Engineer: The target is L-rhamnose mutarotase from Pseudomonadota: MKTFVRILDLKDDDRLIEEYKRHHKAVWPQVIQSLRKTGVIDMNIYAFGNRLVMLLATEDEYQPEDAFQQYLSFDPACVEWEEKMGQYQQPVPGAPPGAKWVSMECCFSLSDYQ

The starting nanobody is: QVQLAESGGGLVQPGGSLRLSCSASGGFDGFSILGWYRQAPGKQRELVASIYNFMFTLTNYADSVKGRFTISRDNVEKRVYLEMNNLKPEDTAVYYCNARKLGVNYWGQGTQVTVSS

Predicted complex (target, then binder):
Amino acid sequence: MKTFVRILDLKDDDRLIEEYKRHHKAVWPQVIQSLRKTGVIDMNIYAFGNRLVMLLATEDEYQPEDAFQQYLSFDPACVEWEEKMGQYQQPVPGAPPGAKWVSMECCFSLSDYQ
Amino acid sequence: QVQLAESGGGLVQPGGSLRLSCSASGGFDGFSILGWYRQAPGKQRELVASIYNFMFTLTNYADSVKGRFTISRDNVEKRVYLEMNNLKPEDTAVYYCNARKLGVNYWGQGTQVTVSS
Repeated sequence: MKTFVRILDLKDDDRLIEEYKRHHKAVWPQVIQSLRKTGVIDMNIYAFGNRLVMLLATEDEYQPEDAFQQYLSFDPACVEWEEKMGQYQQPVPGAPPGAKWVSMECCFSLSDYQ
Repeated sequence: QVQLAESGGGLVQPGGSLRLSCSASGGFDGFSILGWYRQAPGKQRELVASIYNFMFTLTNYADSVKGRFTISRDNVEKRVYLEMNNLKPEDTAVYYCNARKLGVNYWGQGTQVTVSS
């Protein structure tokens, strides 16, 4: 099982933040099914103000770019969903040009110690 | 109304290089799908390269340009680029910048690239 921790900002507007959260209480079934077909085991998104943190758990064979390409290809609704969510999102400071979610570096793991 | 403008086209010898640039009125904020297309005389417009800035960033290239062309985006200069290396006569075409937002495609006017000895 692979684990990714990713961050993203929402546009700093209370109404847009609440709309984003509301959409994620009823994600389109086609999006959910397509995520599962590509080896996503679990996905949790946490919010503090406009900052989001995603915990993504995947199968060991999961390759992000290849799997996400497949996700987008399973149903046109997946591209539509990603475009819709894009309206709420903005890059975190220091993100690569154009990037939305960016992966965080693990800088401490208790399991490295006895 | 979004207006796209391409630049950097021209005449180049086979094996040469060019860098195309695209700007948008108001920048590319709110656009998650950006690309370059081309159209040769008598042919349909075809995808050359694209960037999808979604949950993951994806880049796609036509098979005929893989390894030779690179698409990139610059947030500071608010531009989208196409680096074209090892150009061939079959790359001769009008190149169009494309940006997509909520199912709506915006296109530039095109810039001519001619590869000829």

Analyst: Every structure and binding effect discussed here is computed, not measured.

Engineer: With each chain numbered sequentially, the nanobody's Ser32 in CDR1 hydrogen-bonds to target Lys100. What does S32K do?

Analyst: Predicted binding is much weaker, and no reliable pose emerges. A long, positive side chain beside the target's own lysine probably brings crowding and repulsion.

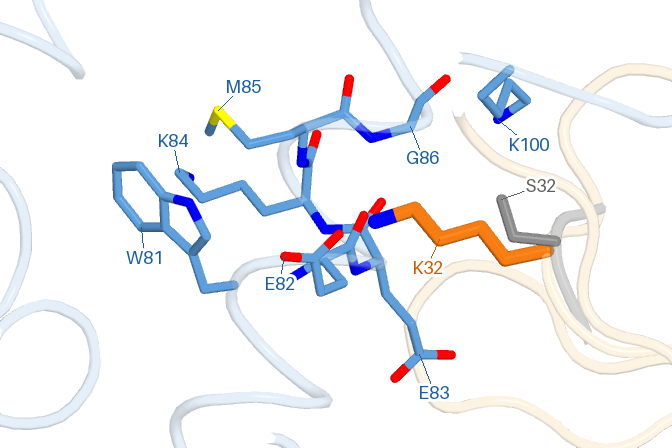
S32K near target Glu83 and Lys100, with the old side chain gray, the new one orange and target residues blue. Each close-up shows one of several predicted models, with close polar atoms joined by dashes; the text goes by what most predictions agree on, which may be fewer bonds.

Engineer: S32Y/F54Q changes that serine along with CDR2's Phe54, which rests against target Phe68, Leu72, Glu82 and Glu83. How does it fare?

Analyst: It is predicted to weaken binding sharply, leaving the pose uncertain. Tyrosine may be too bulky, or glutamine too polar for Phe68 and Leu72; the variant cannot separate the two.

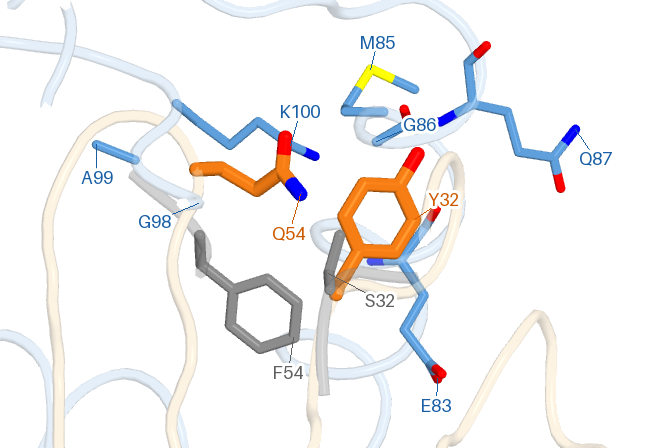
S32Y/F54Q with target Glu83, Gln87 and Lys100.

Engineer: Phe56 in CDR2 lies against target Arg6, Pro64 and Phe68. What about F56V?

Analyst: Predicted binding falls steeply, with no dependable placement of the nanobody. Valine is hydrophobic too, but likely too short to span the surface the ring covers.

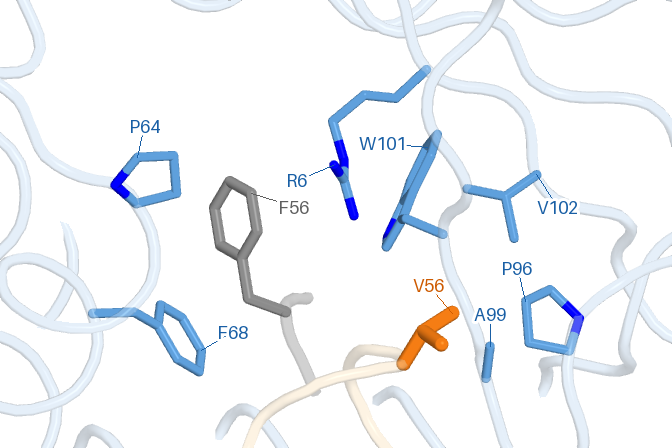
F56V with target Arg6, Pro64 and Phe68.

Engineer: In CDR3, Leu102 touches target Glu83 and Gln87, and its backbone hydrogen-bonds to Glu83. What happens with L102H?

Analyst: Predicted binding is weaker. Histidine keeps the Gln87 contact but loses both the packing and the bond with Glu83, although the binder's Arg100 now leans on that glutamate. Leucine's shape seems to seat the loop better.

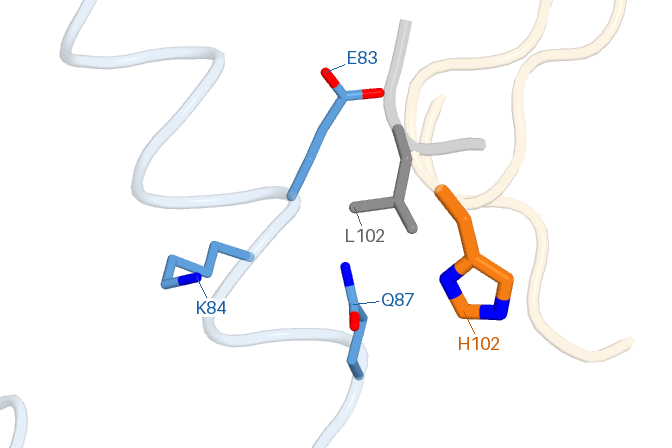
L102H with target Glu83, Lys84 and Gln87.

Engineer: Take M55F/R100Y. Met55 in CDR2 nestles among target Met43, Met54, Phe68 and Trp101, with backbone hydrogen bonds to Arg6 and Glu82. CDR3's Arg100 forms a salt bridge with target Glu83.

Analyst: The pair is predicted to weaken binding greatly and yields no trustworthy pose. A rigid ring may not fit where flexible methionine does, and tyrosine gives up the salt bridge. Either could be responsible.

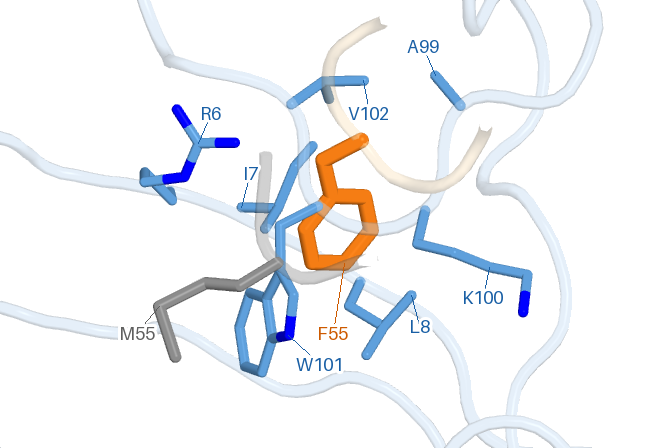
M55F, one of the paired edits, with target Arg6 and Trp101.

Engineer: And N53A/M55V? Besides that methionine, it replaces CDR2's Asn53, which touches target Gly98 and hydrogen-bonds to its backbone.

Analyst: Predicted binding is far weaker, and the docking is unresolved. Alanine has no side-chain hydrogen bond to offer, and valine probably underfills the methionine's pocket, though neither edit is isolated.

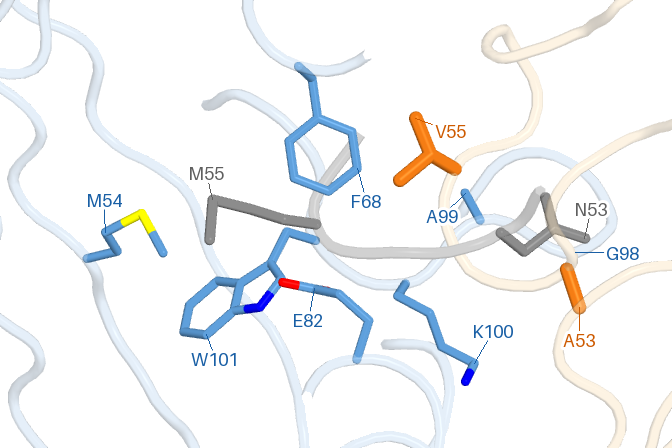
N53A/M55V with target Met54, Phe68, Gly98 and Trp101.

Engineer: R100H alone changes the arginine paired with target Glu83. What follows?

Analyst: It is predicted to strengthen binding, and this variant becomes the current lead. His100 hydrogen-bonds to Glu83, and framework Asp74 meets target Pro97. The binder loses Ser32's bond to Lys100, Asn53's packing on Gly98 and Met55's bond to Glu82. The contacts don't readily explain the gain, but a compact polar partner apparently suffices for Glu83.

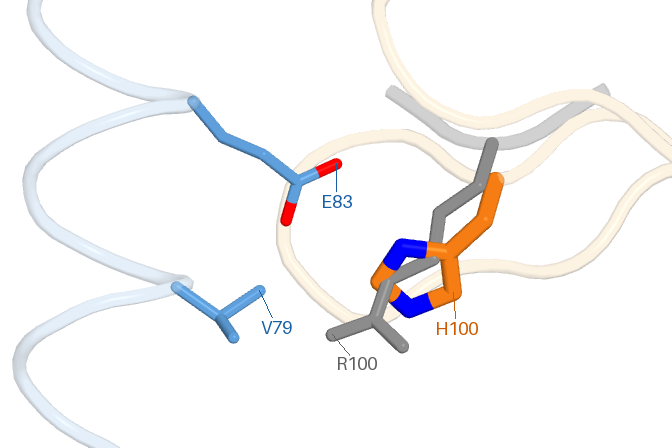
R100H with target Val79 and Glu83.

Engineer: In the current lead, Phe56 contacts target Arg6, Leu56, Pro64 and Phe68. How does F56H compare?

Analyst: Much weaker binding is predicted, without a settled pose. Histidine keeps a ring, but a smaller, more polar one. Taken with valine, that suggests this patch needs a large hydrophobic face.

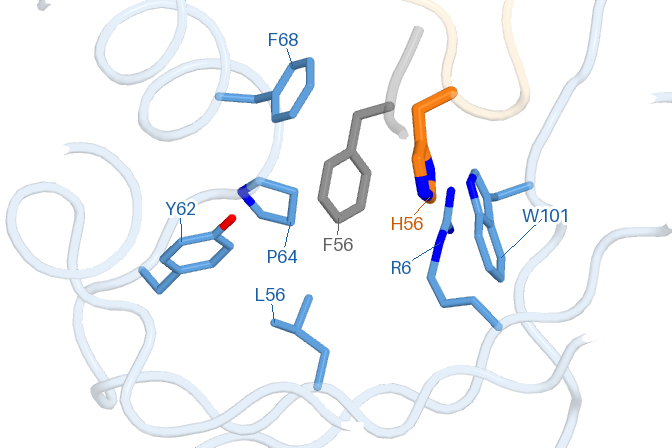
F56H with target Arg6, Leu56, Pro64 and Phe68.

Engineer: Leu58 in CDR2 sits against target Glu65, Phe68 and Gln69. What does L58K give?

Analyst: A large drop in predicted binding, and no credible pose. Lysine could in principle pair with Glu65, but leucine's nonpolar packing on this helix seems to matter more.

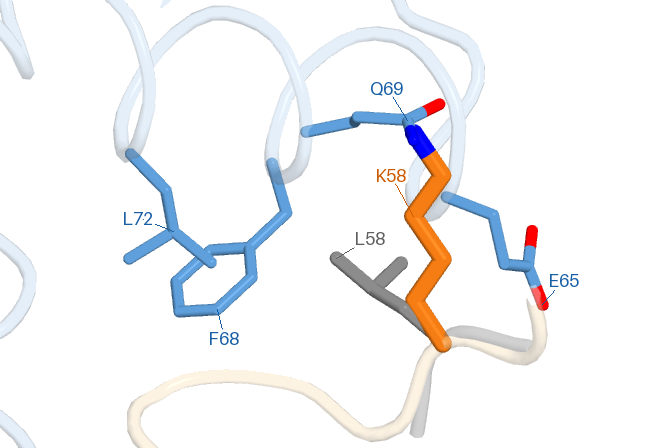
L58K with target Glu65, Phe68 and Gln69.

Engineer: Its CDR2 neighbor Thr57 only grazes target Glu65 and Gly98. What about T57P?

Analyst: That edit is predicted to weaken binding severely, and the pose becomes doubtful. Such light contacts don't account for it. Proline removes a backbone NH and restricts the chain, perhaps displacing the binder's Phe56 and Leu58.

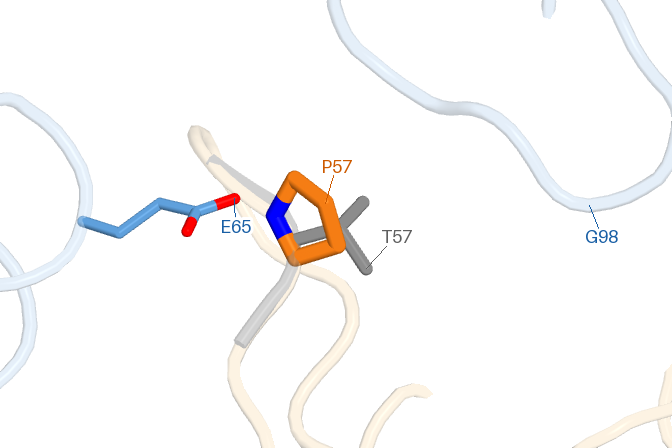
T57P with target Glu65 and Gly98.

Engineer: Asp29 in CDR1 makes a salt bridge with target Lys11 in the current lead. How does D29P do?

Analyst: Predicted binding is far weaker, with no clear docking. Proline both removes the charge and constrains the loop, so the salt bridge need not be the main cause.

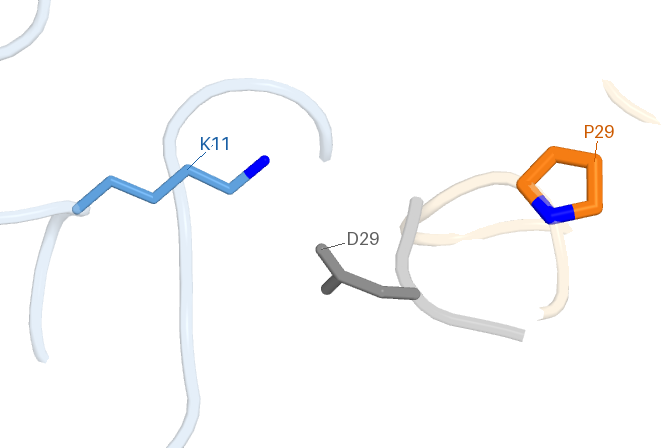
D29P with target Lys11.

Engineer: Next door, the binder's Gly30 hydrogen-bonds through its backbone to target Gln87. What does G30Y do?

Analyst: It is predicted to weaken binding substantially. Tyr30 merely brushes target Lys11, the Gln87 bond disappears, and the binder's Asp74 leaves Pro97. Glycine probably allows a close approach or backbone shape that tyrosine cannot.

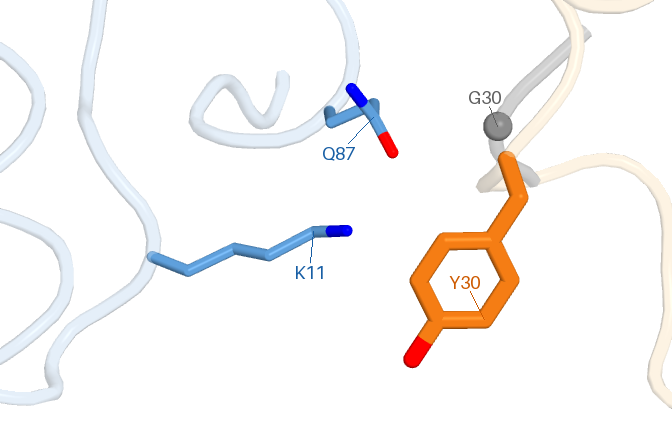
G30Y with target Lys11 and Gln87.

Engineer: Consider F54M/K101R. The binder's Phe54 contacts target Phe68, Leu72, Glu82 and Glu83, while CDR3's Lys101 hardly reaches Glu83 and Gln87.

Analyst: Predicted binding is stronger, and both edits enter the current lead. The binder's Met54 keeps those contacts except Glu83, and Arg101 stays peripheral. Its Asn53 packs against Gly98 again, Met55 regains the Glu82 bond, and Asn75 replaces Asp74 against target Pro97. A flexible hydrophobic side chain may help CDR2 settle, but neither edit can be credited alone.

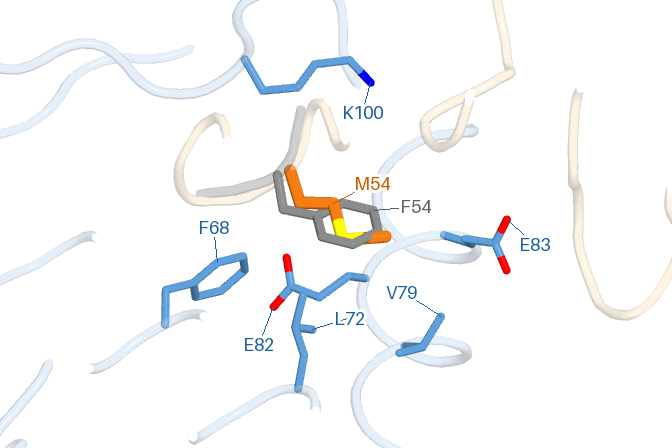
F54M, one of the paired edits, with target Phe68, Leu72 and Glu82.

Engineer: The binder's Leu102 now touches target Glu83 and Lys84, keeping its backbone bond to Glu83. And L102Q?

Analyst: Predicted binding drops heavily, and no pose is convincing. Like histidine, glutamine is more polar than leucine, which may favor resting on the nonpolar stems of these charged side chains.

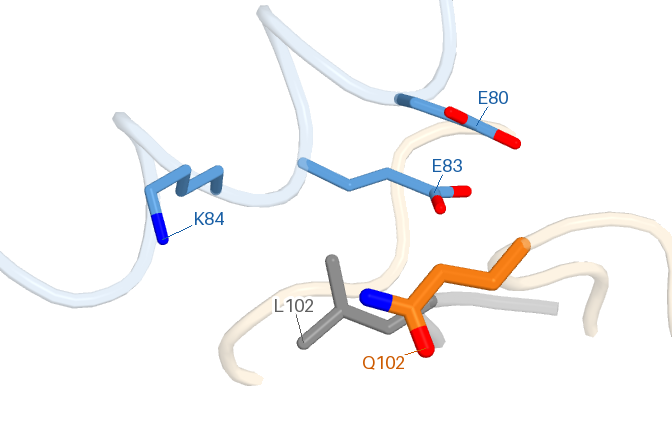
L102Q with target Glu80, Glu83 and Lys84.

Engineer: D29N/F56W alters the aspartate paired with target Lys11 and the phenylalanine against Arg6, Pro64 and Phe68. What is the result?

Analyst: Predicted binding is essentially unchanged, so the current lead stays. Asn29 has no stable target contact. Trp56 keeps the old contacts, adds target Phe4, Leu56 and Tyr62, and hydrogen-bonds to Tyr62. A gain there may offset the lost salt bridge, or both edits may matter little.

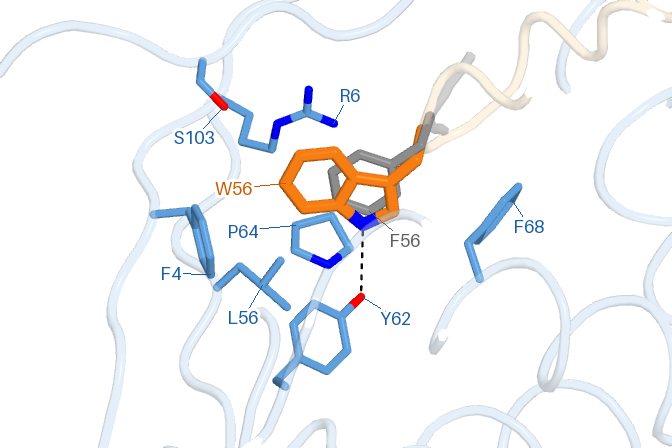
F56W, one of the paired edits, with target Phe4, Arg6, Tyr62 and Phe68.

Engineer: What about L58E, at the leucine lying on target Glu65, Phe68 and Gln69?

Analyst: It is predicted to weaken binding markedly, with no reliable pose. Glutamate may repel Glu65, but since lysine also fares poorly, lost hydrophobic packing is the likelier shared cause.

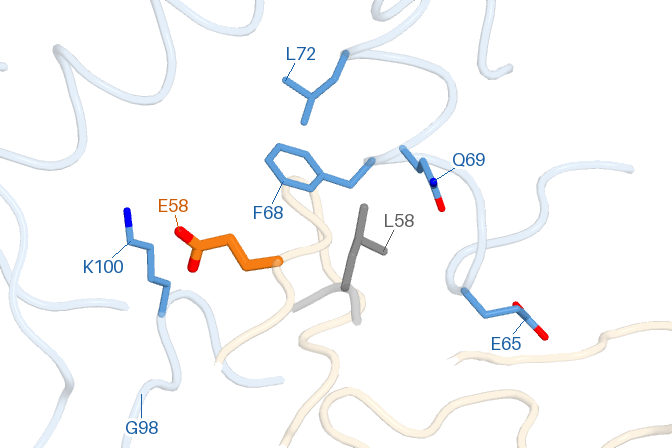
L58E with target Glu65, Phe68 and Gln69.

Engineer: The binder's Asn53 touches target Gly98 and bonds to its backbone. How does N53W fare?

Analyst: Stronger binding is predicted, making this the current lead. Trp53 retains a hydrogen bond to the Gly98 backbone and spreads over target Pro91, Ala99 and Lys100. Framework Asn75 gains hydrogen bonds to the backbone of target Pro97 and Ala99, while Arg73 leaves Gly98. The indole probably suits this loop by combining a hydrogen-bond donor with a broad packing surface.

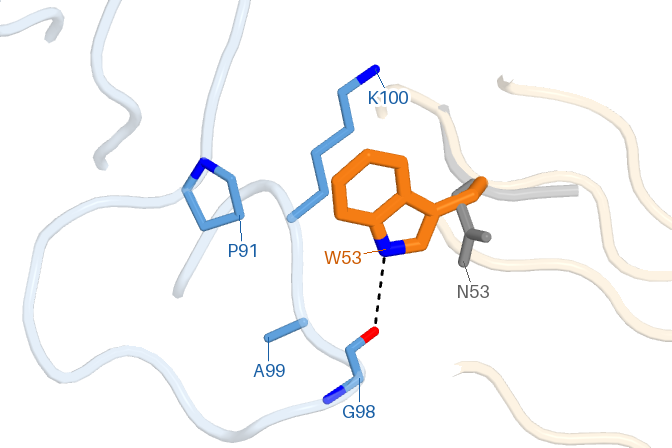
N53W with target Pro91, Gly98, Ala99 and Lys100.

Engineer: T57K changes the threonine that skims target Glu65 and Gly98. What happens?

Analyst: Predicted binding is much weaker and the pose uncertain, despite the nearby glutamate. The contacts offer little explanation. As with proline, losing threonine's beta-branched shape may disturb CDR2.

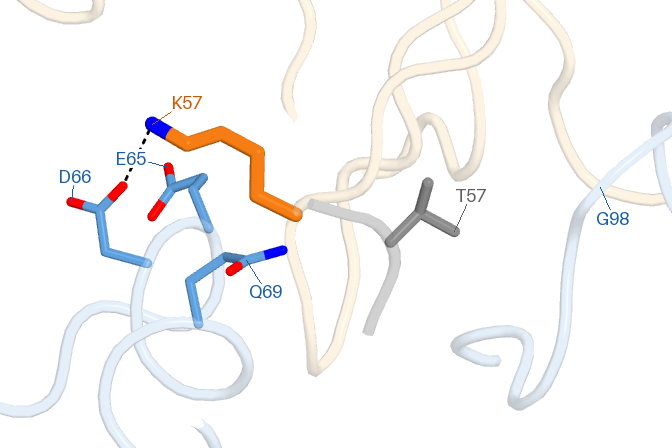
T57K with target Glu65, Asp66, Gln69 and Gly98.

Engineer: Which design comes out best overall?

Analyst: The one carrying N53W/F54M/R100H/K101R, with a confidently modelled interface and far stronger predicted binding than the start: QVQLAESGGGLVQPGGSLRLSCSASGGFDGFSILGWYRQAPGKQRELVASIYWMMFTLTNYADSVKGRFTISRDNVEKRVYLEMNNLKPEDTAVYYCNAHRLGVNYWGQGTQVTVSS

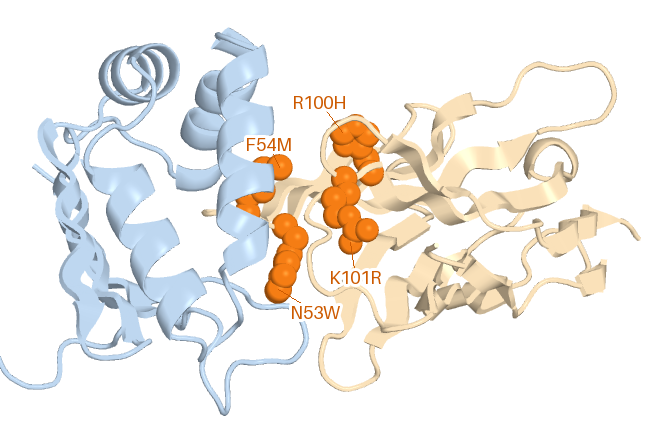
The whole final complex, with the target pale blue, the binder pale orange and side chains that differ from the start as orange spheres.

Engineer: What does this target want from a binder?

Analyst: The predictions favor a hydrophobic CDR2 gathered around target Phe68. That means methionine at binder position 54, a large aromatic at 56 and leucine at 58. Met55 fills the pocket by target Met43 and Trp101, though it is only ever changed alongside other edits. Tryptophan at 53, supported by framework Asn75, holds the target loop around Gly98.

In CDR3, they favor histidine at 100 and leucine at 102, both engaging target Glu83. In CDR1, they favor keeping Gly30 for its bond to target Gln87 and a small Ser32. The binder's Asp29 pairs with target Lys11, but that bridge is not shown to be essential.

They disfavor either charge at binder position 58, smaller side chains at 56, polar replacements at 102, bulk at 30 or 32, and proline at 29. Even Thr57, which scarcely meets the target, tolerates neither proline nor lysine in these predictions.